# Antibody replacements against acylphosphatase

Target, acylphosphatase: MDRAVRIIIHGRVQGVGFRYHARLKGRELKLRGYVRNLPDGSVEVVVRGPQIRIDAFLVFCRRGSPVARVERVEVRELRPGEADGLQGFEIRH

Starting antibody Fv (heavy chain H:, light chain L:, each numbered sequentially): VH: QVQLQQSGAELAKPGASVNLSCKASGYTFTDYSMHWVKQRPGQGLEWIGYIYPKYVILSYNQQFKDKATLTADKSSSTAYMQLSRLTYEDSSVYYCARELPGKIPGSYGMAVWGTGTTVTVSS VL: DVLMTQIPLSLPVSLGDQASISCRSSQNLLDYDGNDYLEWYLQKPGQSPKLLIYKASNRFSGVPDRFSGSGSGTDFTLKISRVEAEDLGVYYCFQRQYHTGTFGSGTKLEIK

The two are predicted to dock like this:
Amino acid sequence: MDRAVRIIIHGRVQGVGFRYHARLKGRELKLRGYVRNLPDGSVEVVVRGPQIRIDAFLVFCRRGSPVARVERVEVRELRPGEADGLQGFEIRH
Amino acid sequence: QVQLQQSGAELAKPGASVNLSCKASGYTFTDYSMHWVKQRPGQGLEWIGYIYPKYVILSYNQQFKDKATLTADKSSSTAYMQLSRLTYEDSSVYYCARELPGKIPGSYGMAVWGTGTTVTVSS
Amino acid sequence: DVLMTQIPLSLPVSLGDQASISCRSSQNLLDYDGNDYLEWYLQKPGQSPKLLIYKASNRFSGVPDRFSGSGSGTDFTLKISRVEAEDLGVYYCFQRQYHTGTFGSGTKLEIK
Repeated sequence: MDRAVRIIIHGRVQGVGFRYHARLKGRELKLRGYVRNLPDGSVEVVVRGPQIRIDAFLVFCRRGSPVARVERVEVRELRPGEADGLQGFEIRH
Repeated sequence: QVQLQQSGAELAKPGASVNLSCKASGYTFTDYSMHWVKQRPGQGLEWIGYIYPKYVILSYNQQFKDKATLTADKSSSTAYMQLSRLTYEDSSVYYCARELPGKIPGSYGMAVWGTGTTVTVSS
Repeated sequence: DVLMTQIPLSLPVSLGDQASISCRSSQNLLDYDGNDYLEWYLQKPGQSPKLLIYKASNRFSGVPDRFSGSGSGTDFTLKISRVEAEDLGVYYCFQRQYHTGTFGSGTKLEIK
């Protein structure tokens, strides 16, 4: 039932409240994972949970925060073990 | 009638970029993922990645992550693949192929294929 | 990454023979919904690939019933009960997990 993905969100997505809203959405969906800014200006999310809830999170990623401008959402499914040890849904630095 | 029309053959020099197109007709473009597949002469098929145009959700084969860039233009119902920093290894036929169901990633069955675009990289 | 191994790489046949092509996955393909997301494709010379089988055993529309897919988990088989000239070409298995896919190396079905 559980899947794990790495999501890279591109666009005007840093400094616009994206990570805050991503954490709220991840916790609402009862997903495990984290969200962080990347040096290239994108946002990384690693998320684990039921496929239907990850799908809902991906739809959120396209919209983003109220002032974000999301241009594309890149997804890679993670291998077993790459998402081990995730607890809660947190902002990372 | 569902059809995928691919752009014509490309001849390019090493280090250049090319932009391949795949124009869809006969269905609602944004409801289906579009895949891209590489085939070198006399070789097997290699999956490059897909784009789901509705939400601009993408996934790449990691071997192509820095080679291929997938985009889609909803208004023209056209998927694009840019190949960058071309080398002789990029000389191939490139196919686009549409998945069957229109749900968000996890659809399967590349049921409709384009005819392919030949890219030749030579000095 | 999922490795897909096809056996044999080349399969010489006479017309009317039964043919059997194997595909092995390095990972279990059985999904939580009870389906194995494995597909079979045929590429005839000079043509684009065509979908034959999806979800391991379901024939795609218009595919003759002499084609059958079987297997689950890591081991899958495509059988052709009586090979016809139109069946010659290269057969590929393809695994599709959630967001990624992998082709097998291919099996060339050819006349002895």

All structures and changes in binding described here come from computation, not experiment.

## CDR-H3 and the target helix

What does H:G106L do to the starting design, the first parent? H:Gly106, in CDR-H3, makes no steady contact with the target.

Prediction: The mutant ranks higher and becomes the parent. The leucine just grazes Gln51 in the target's helix (target residues carry no prefix). So light a contact explains little, though replacing glycine may also steady the loop.

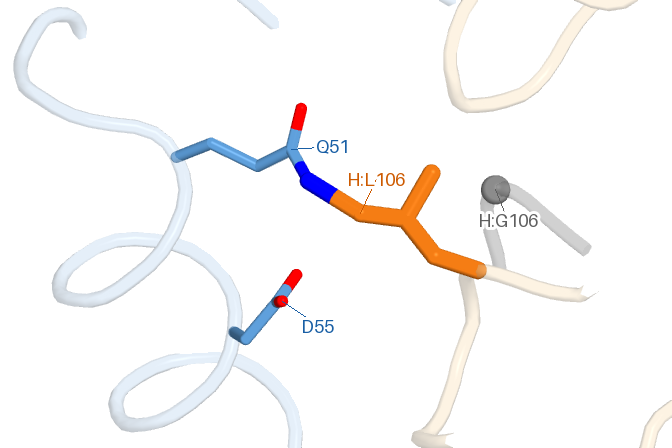
H:G106L near Gln51 and Asp55, with the old side chain gray, the new one orange and target residues blue. Each close-up shows one of several predicted models, with close polar atoms joined by dashes; some don't hold up in repeat predictions, and the text doesn't count them.

## CDR-H2 and the light-chain loops

How does H:S59T + L:D31E + L:Y98L fare? H:Ser59 in CDR-H2 hydrogen-bonds to the Val75 backbone, and L:Asp31 in CDR-L1 forms a salt bridge with Arg3. L:Tyr98 in CDR-L3 lies against Arg3, Val5, Gln51, Asp55 and Glu77, and hydrogen-bonds to Asp55.

Prediction: It comes out far behind, with no reliable placement on the target. Losing the tyrosine's broad ring and hydroxyl is a plausible cause, but the replacements cannot be separated.

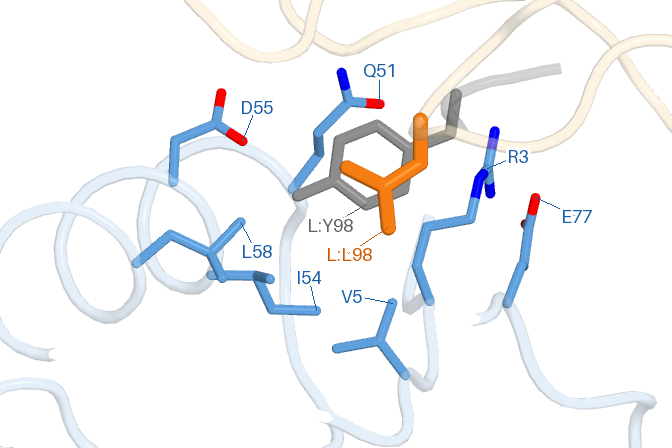
L:Y98L among Arg3, Val5, Gln51, Asp55 and Glu77.

What about H:S59D alone, which swaps the serine bonded to the Val75 backbone for an acid?

Prediction: Affinity is predicted to be far lower, and no dependable complex emerges. Serine can donate a hydrogen bond to a backbone carbonyl, whereas charged aspartate cannot. Nearby Glu77 may also repel it.

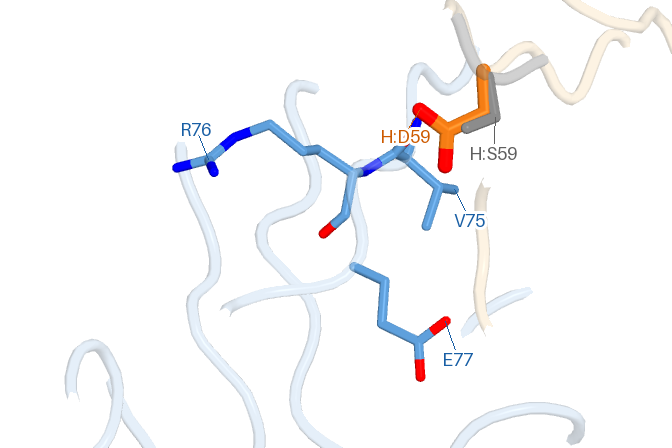
H:S59D beside Val75, Arg76 and Glu77, overlaid on the parent's pose.

## CDR-H2 and CDR-H3

What follows from H:I57N + H:I104P + H:P105I? H:Ile57 in CDR-H2 lightly touches Leu58, Val73 and Val75. In CDR-H3, H:Ile104 grazes Asp55 and Val59, and H:Pro105 rests on Asp55.

Prediction: The mutant ranks far lower, and its position on the target is uncertain. A polar amide may suit the hydrophobic patch poorly, and moving the proline may reshape CDR-H3. Either could be responsible.

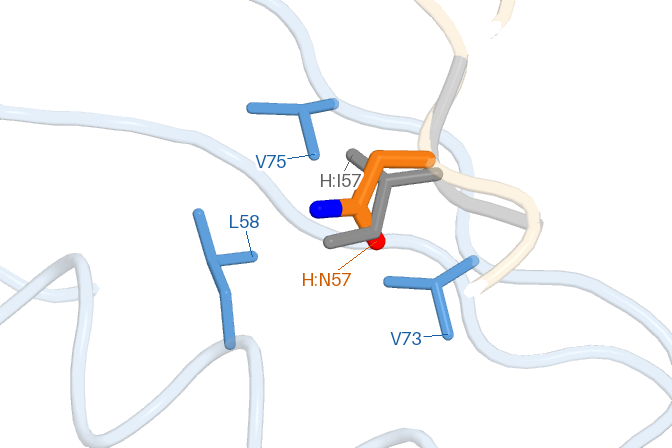
H:I57N with Leu58, Val73 and Val75, overlaid on the parent's pose.

How does H:L106E compare with the parent, whose leucine only brushes Gln51?

Prediction: A weaker binder is expected. The glutamate finds no steady partner, while H:Tyr55 loses its packing on Val59 and L:Tyr98 its packing on Asp55. A negative charge in the neighborhood of Asp55 may unsettle the fit.

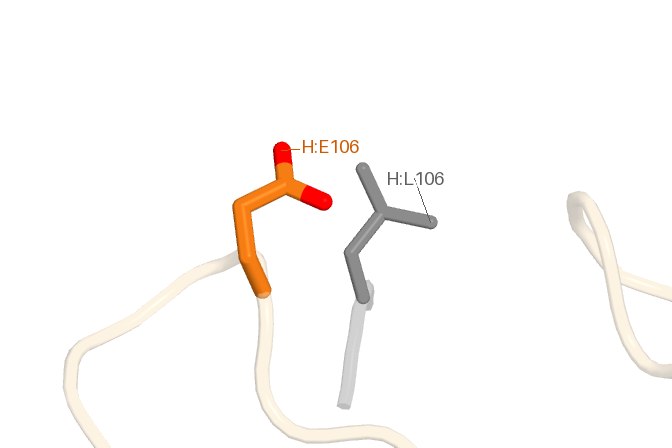
H:L106E, with the parent overlaid on the mutant's pose and no target residue near enough to draw.

## Around CDR-L3 and CDR-L1

What is the effect of L:H99L? This CDR-L3 histidine sits against Val75, with a backbone-mediated hydrogen bond to Glu77.

Prediction: The replacement is predicted to impair binding severely. Leucine still meets Val75, but the hydrogen bond disappears, L:Tyr98 leaves Val5 and Glu77, and H:Tyr55 leaves Val59. Histidine's flat, polar ring probably positions the loop in a way that hydrophobic contact alone does not.

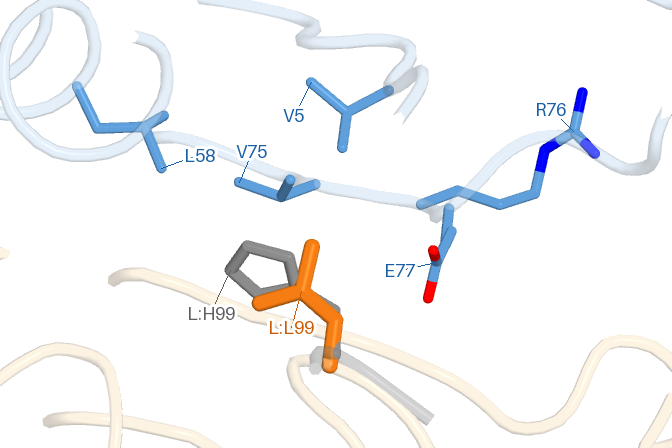
L:H99L with Val5, Leu58, Val75, Arg76 and Glu77.

Where does L:Y32L rank? In the parent, this CDR-L1 tyrosine lies against Met1.

Prediction: It ranks about level, and the parent is kept. Leucine makes the same contact with Met1, suggesting that neither ring nor hydroxyl is needed at this end of the target chain.

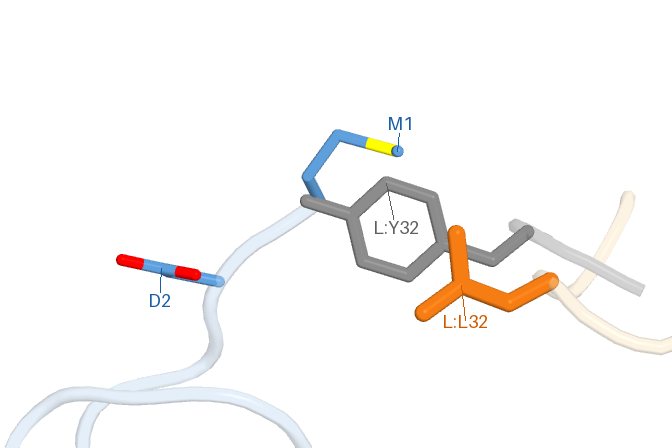
L:Y32L next to Met1 and Asp2.

What happens with H:I57W + L:Y32I + L:Q97H? H:Ile57 skims Leu58, Val73 and Val75, L:Tyr32 contacts Met1, and L:Gln97 in CDR-L3 grazes Arg3 and Glu77.

Prediction: The combination falls far behind and yields no trustworthy pose. Tryptophan may be too large for the space between helix and strand, although the light-chain replacements could contribute.

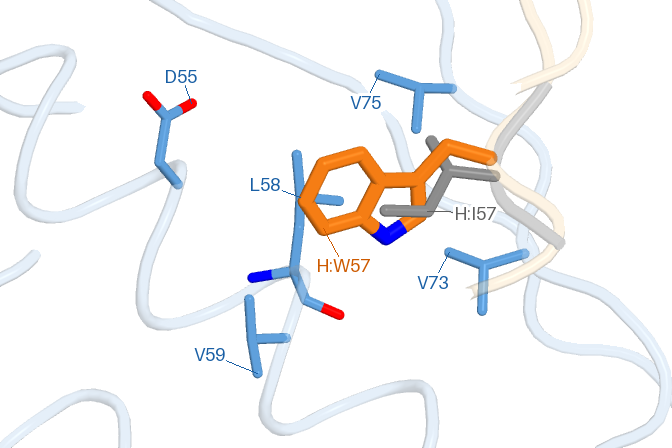
H:I57W near Leu58, Val59, Val73 and Val75, overlaid on the parent's pose.

## The helix and Arg3

How does H:Y55H fare? This CDR-H2 tyrosine leans on Val59 and Arg62 of the target helix.

Prediction: Predicted affinity is lower. Histidine packs against Arg62 and hydrogen-bonds to it, but no longer reaches Val59. The larger ring seems to matter because it covers both residues.

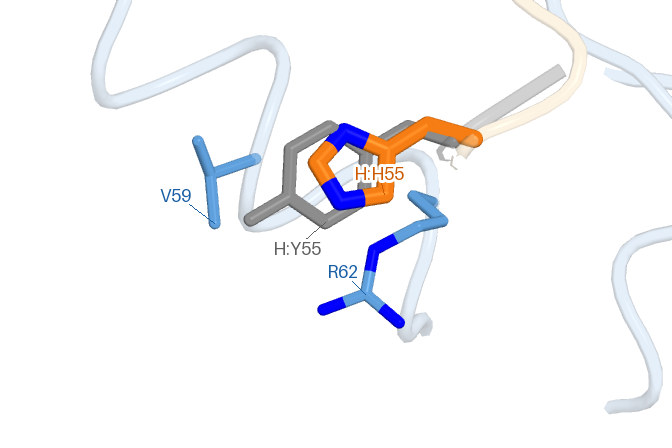
H:Y55H against Val59 and Arg62.

What comes of L:D31Y + L:Y32L + L:Y98A? L:Asp31 pairs with Arg3 and L:Tyr32 touches Met1. L:Tyr98 spans Arg3, Val5, Gln51, Asp55 and Glu77, hydrogen-bonding to Asp55.

Prediction: A much weaker binder is expected, with no well-defined placement. L:Y32L is neutral alone, so suspicion falls on the space alanine leaves at L:98, the added bulk at L:31, or both.

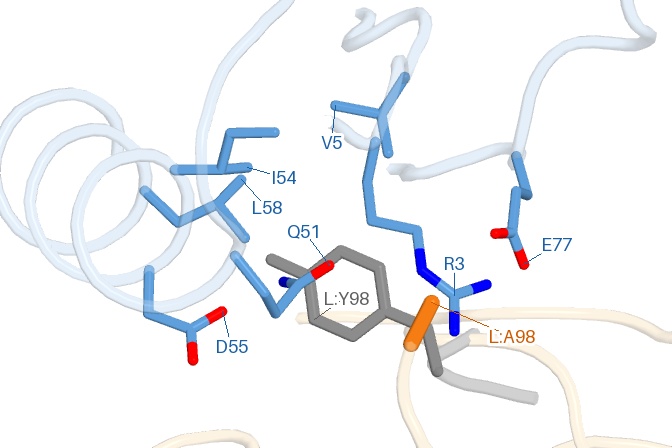
L:Y98A among Arg3, Val5, Gln51, Asp55 and Glu77.

What does H:I104R do? The CDR-H3 isoleucine has only glancing contact with Asp55 and Val59.

Prediction: Predicted affinity is essentially unchanged, so the parent stays. Arginine grazes Asp55 without forming a salt bridge. An opposite charge nearby apparently offers little unless the groups actually pair.

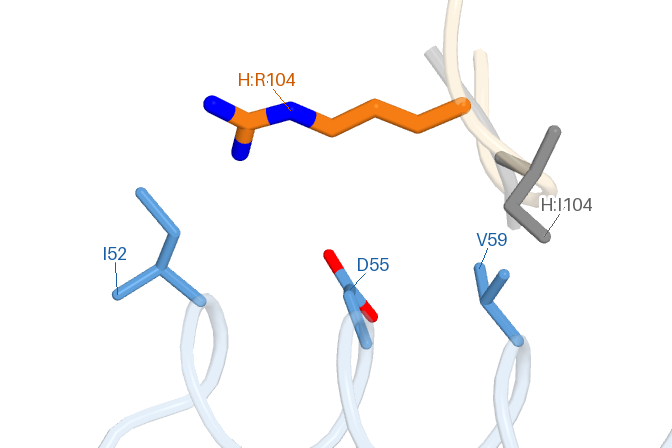
H:I104R near Ile52, Asp55 and Val59.

How does H:E99S + H:K103G + L:Q97Y compare? Neither H:Glu99 nor H:Lys103, both in CDR-H3, steadily contacts the target, and L:Gln97 skims Arg3 and Glu77.

Prediction: The mutant comes out roughly even and is not carried forward. The tyrosine packs against Arg3 and Glu77 and hydrogen-bonds to Arg3, while the heavy-chain positions remain out of contact. The added contacts bring no net gain, for reasons the structure leaves unclear.

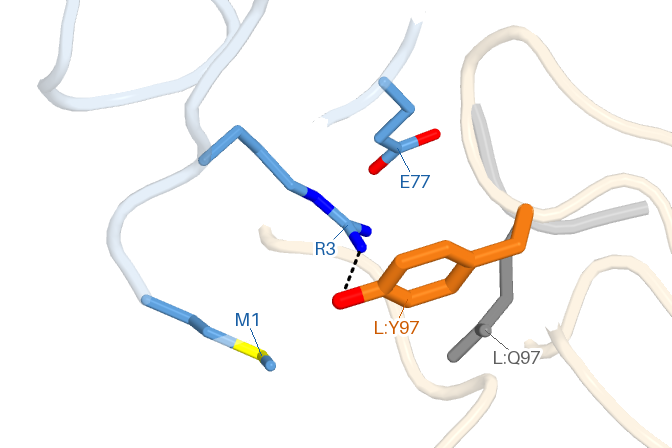
L:Q97Y with Met1, Arg3 and Glu77.

## CDR-H2 along the target strand

What is the result of H:I57K, which replaces the isoleucine lightly touching Leu58, Val73 and Val75?

Prediction: It ranks far lower, with no credible pose. Burying a charge among hydrophobic side chains is probably costly. Together with the asparagine and tryptophan mutants, this suggests a site suited to a medium-sized nonpolar residue, though only lysine is tested alone.

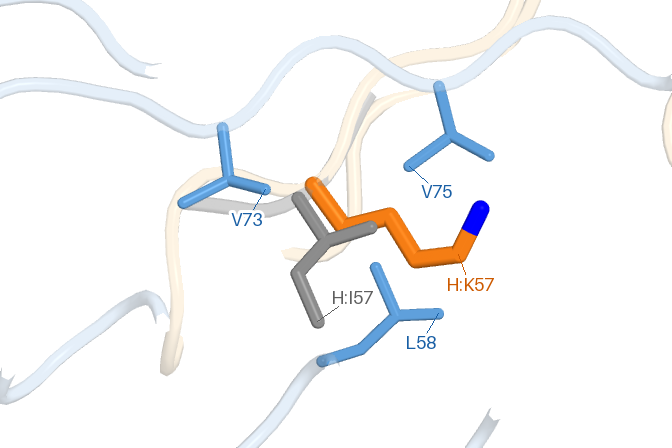
H:I57K facing Leu58, Val73 and Val75, overlaid on the parent's pose.

And H:V56A? This CDR-H2 valine rests on Arg72, and its backbone hydrogen-bonds to the backbone of Val73.

Prediction: The two designs rank about the same, and the parent remains. Alanine gives up the Arg72 contact but keeps the hydrogen bond, so the main chain seems to do the work here.

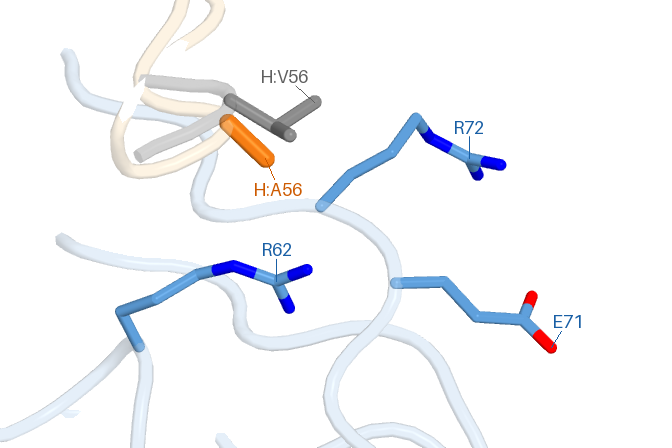
H:V56A near Arg62, Glu71 and Arg72.

## CDR-L1 with CDR-H3

What does H:E99S + L:L29S + L:D31S bring? H:Glu99 and the CDR-L1 residue L:Leu29 have no steady target contacts, while L:Asp31 forms the salt bridge with Arg3.

Prediction: The mutant comes out far ahead and becomes the parent. L:Ser31 only grazes Arg3, and the other serines make no steady contact. L:Tyr98, however, gains backbone-mediated hydrogen bonds with Gln51 and Glu77. Smaller side chains may let the loops settle, and removing acids may ease repulsion from Asp55 and Glu77. No single replacement can be credited, but the salt bridge is dispensable in this combination.

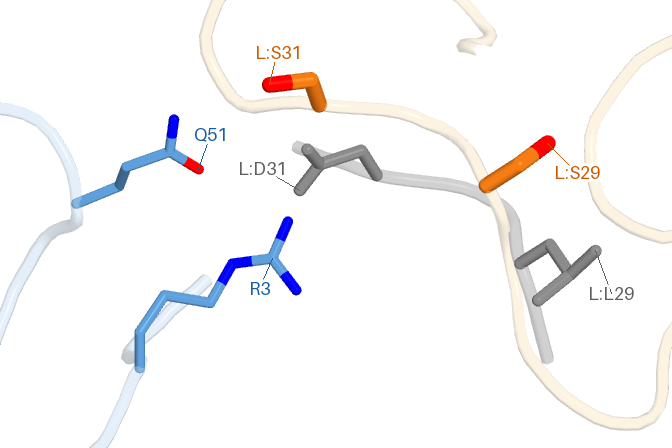
L:D31S and L:L29S with Arg3 and Gln51.

## The strand and its neighbors

How does H:L58F fare? This CDR-H2 leucine lies across Arg72 and Glu74, and its backbone pairs with those of Val73 and Val75.

Prediction: The replacement is predicted to improve binding, and the mutant becomes the parent. Phenylalanine keeps those interactions and adds packing on Val73, while framework H:Leu70 gains a backbone hydrogen bond to Arg72. The flat ring likely covers the long arginine and glutamate side chains more fully.

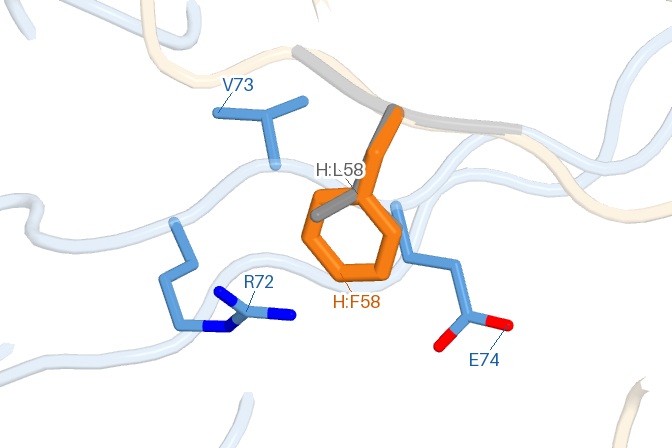
H:L58F over Arg72, Val73 and Glu74.

What happens with H:Y55G + H:S59T + L:L30G? H:Tyr55 covers Val59 and Arg62, with a backbone hydrogen bond to Arg62. H:Ser59 bonds to the Val75 backbone, and L:Leu30 in CDR-L1 brushes Arg3.

Prediction: Predicted affinity is far lower. H:Gly55 merely grazes Arg62, Glu71 and Val73, whereas H:Thr59 keeps the Val75 bond and L:Gly30 gains a backbone bond to Arg3. The salt bridge from L:Asp1 to Arg79 is lost, and H:Lys74 no longer sits near the like-charged Arg62. Removing the ring is the likeliest cause, in line with H:Y55H, but is not isolated here.

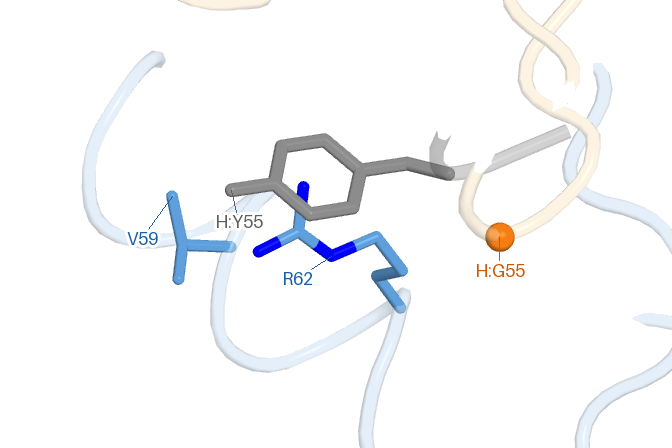
H:Y55G beside Val59 and Arg62.

## CDR-L3 between helix and sheet

What is the effect of L:Y98N? The tyrosine now packs against Arg3, Val5, Gln51, Ile54, Asp55 and Glu77, and hydrogen-bonds with Gln51, Asp55 and Glu77.

Prediction: The mutant ranks far lower. Asparagine makes only a hydrogen bond to Gln51. The links from H:Leu70 to Arg72, L:Asp1 to Arg79 and L:His99 to Glu77 also vanish. Like leucine and alanine, asparagine is probably too small to span this site, and here the replacement stands alone.

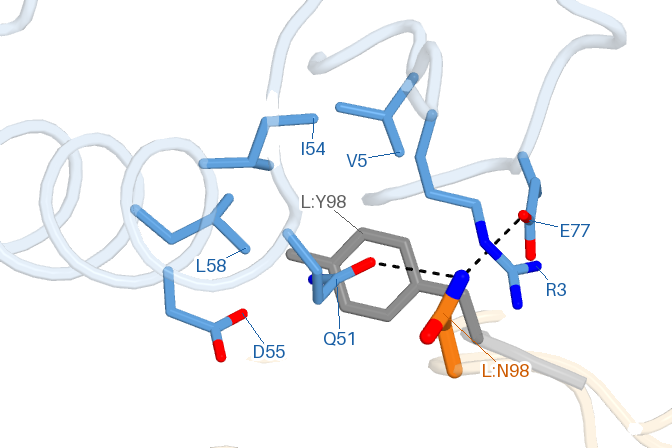
L:Y98N among Arg3, Val5, Gln51, Ile54, Asp55 and Glu77.

## What acylphosphatase wants from a binder

The best design carries H:L58F + H:E99S + H:G106L + L:L29S + L:D31S. It ranks far above the start, and its interface is predicted with confidence.

Its sequence: VH: QVQLQQSGAELAKPGASVNLSCKASGYTFTDYSMHWVKQRPGQGLEWIGYIYPKYVIFSYNQQFKDKATLTADKSSSTAYMQLSRLTYEDSSVYYCARSLPGKIPLSYGMAVWGTGTTVTVSS VL: DVLMTQIPLSLPVSLGDQASISCRSSQNSLSYDGNDYLEWYLQKPGQSPKLLIYKASNRFSGVPDRFSGSGSGTDFTLKISRVEAEDLGVYYCFQRQYHTGTFGSGTKLEIK

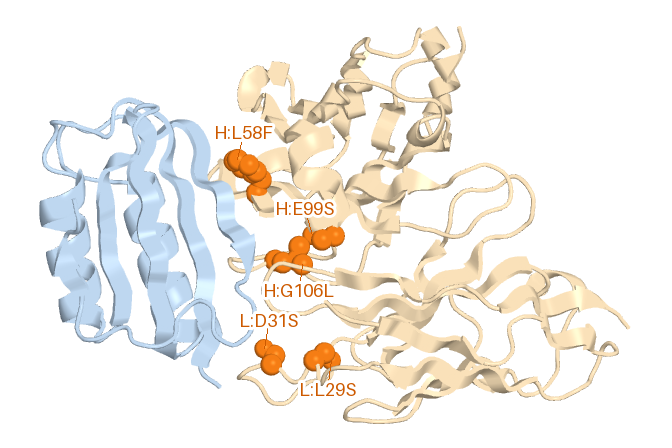
The whole final complex, with the target pale blue, the binder pale orange and side chains that differ from the start as orange spheres.

The predictions favor a CDR-H2 that pairs its backbone with the target strand at Val73 and Val75. Along it, they prefer tyrosine at H:55 to cover Val59 and Arg62, nonpolar isoleucine at H:57, phenylalanine at H:58 over Arg72 and Glu74, and a small hydrogen-bond donor at H:59. In CDR-L3, they favor tyrosine at L:98, bridging helix and sheet, and histidine at L:99 beside Val75 and Glu77.

Around these anchors, leucine is preferred at H:106, and serines at H:99, L:29 and L:31 are favored as a set. H:56, H:104 and L:32 tolerate the single replacements tried.

The predictions argue against smaller side chains at H:55 or L:98, leucine at L:99, a positive charge at H:57, and acids at H:59 or H:106.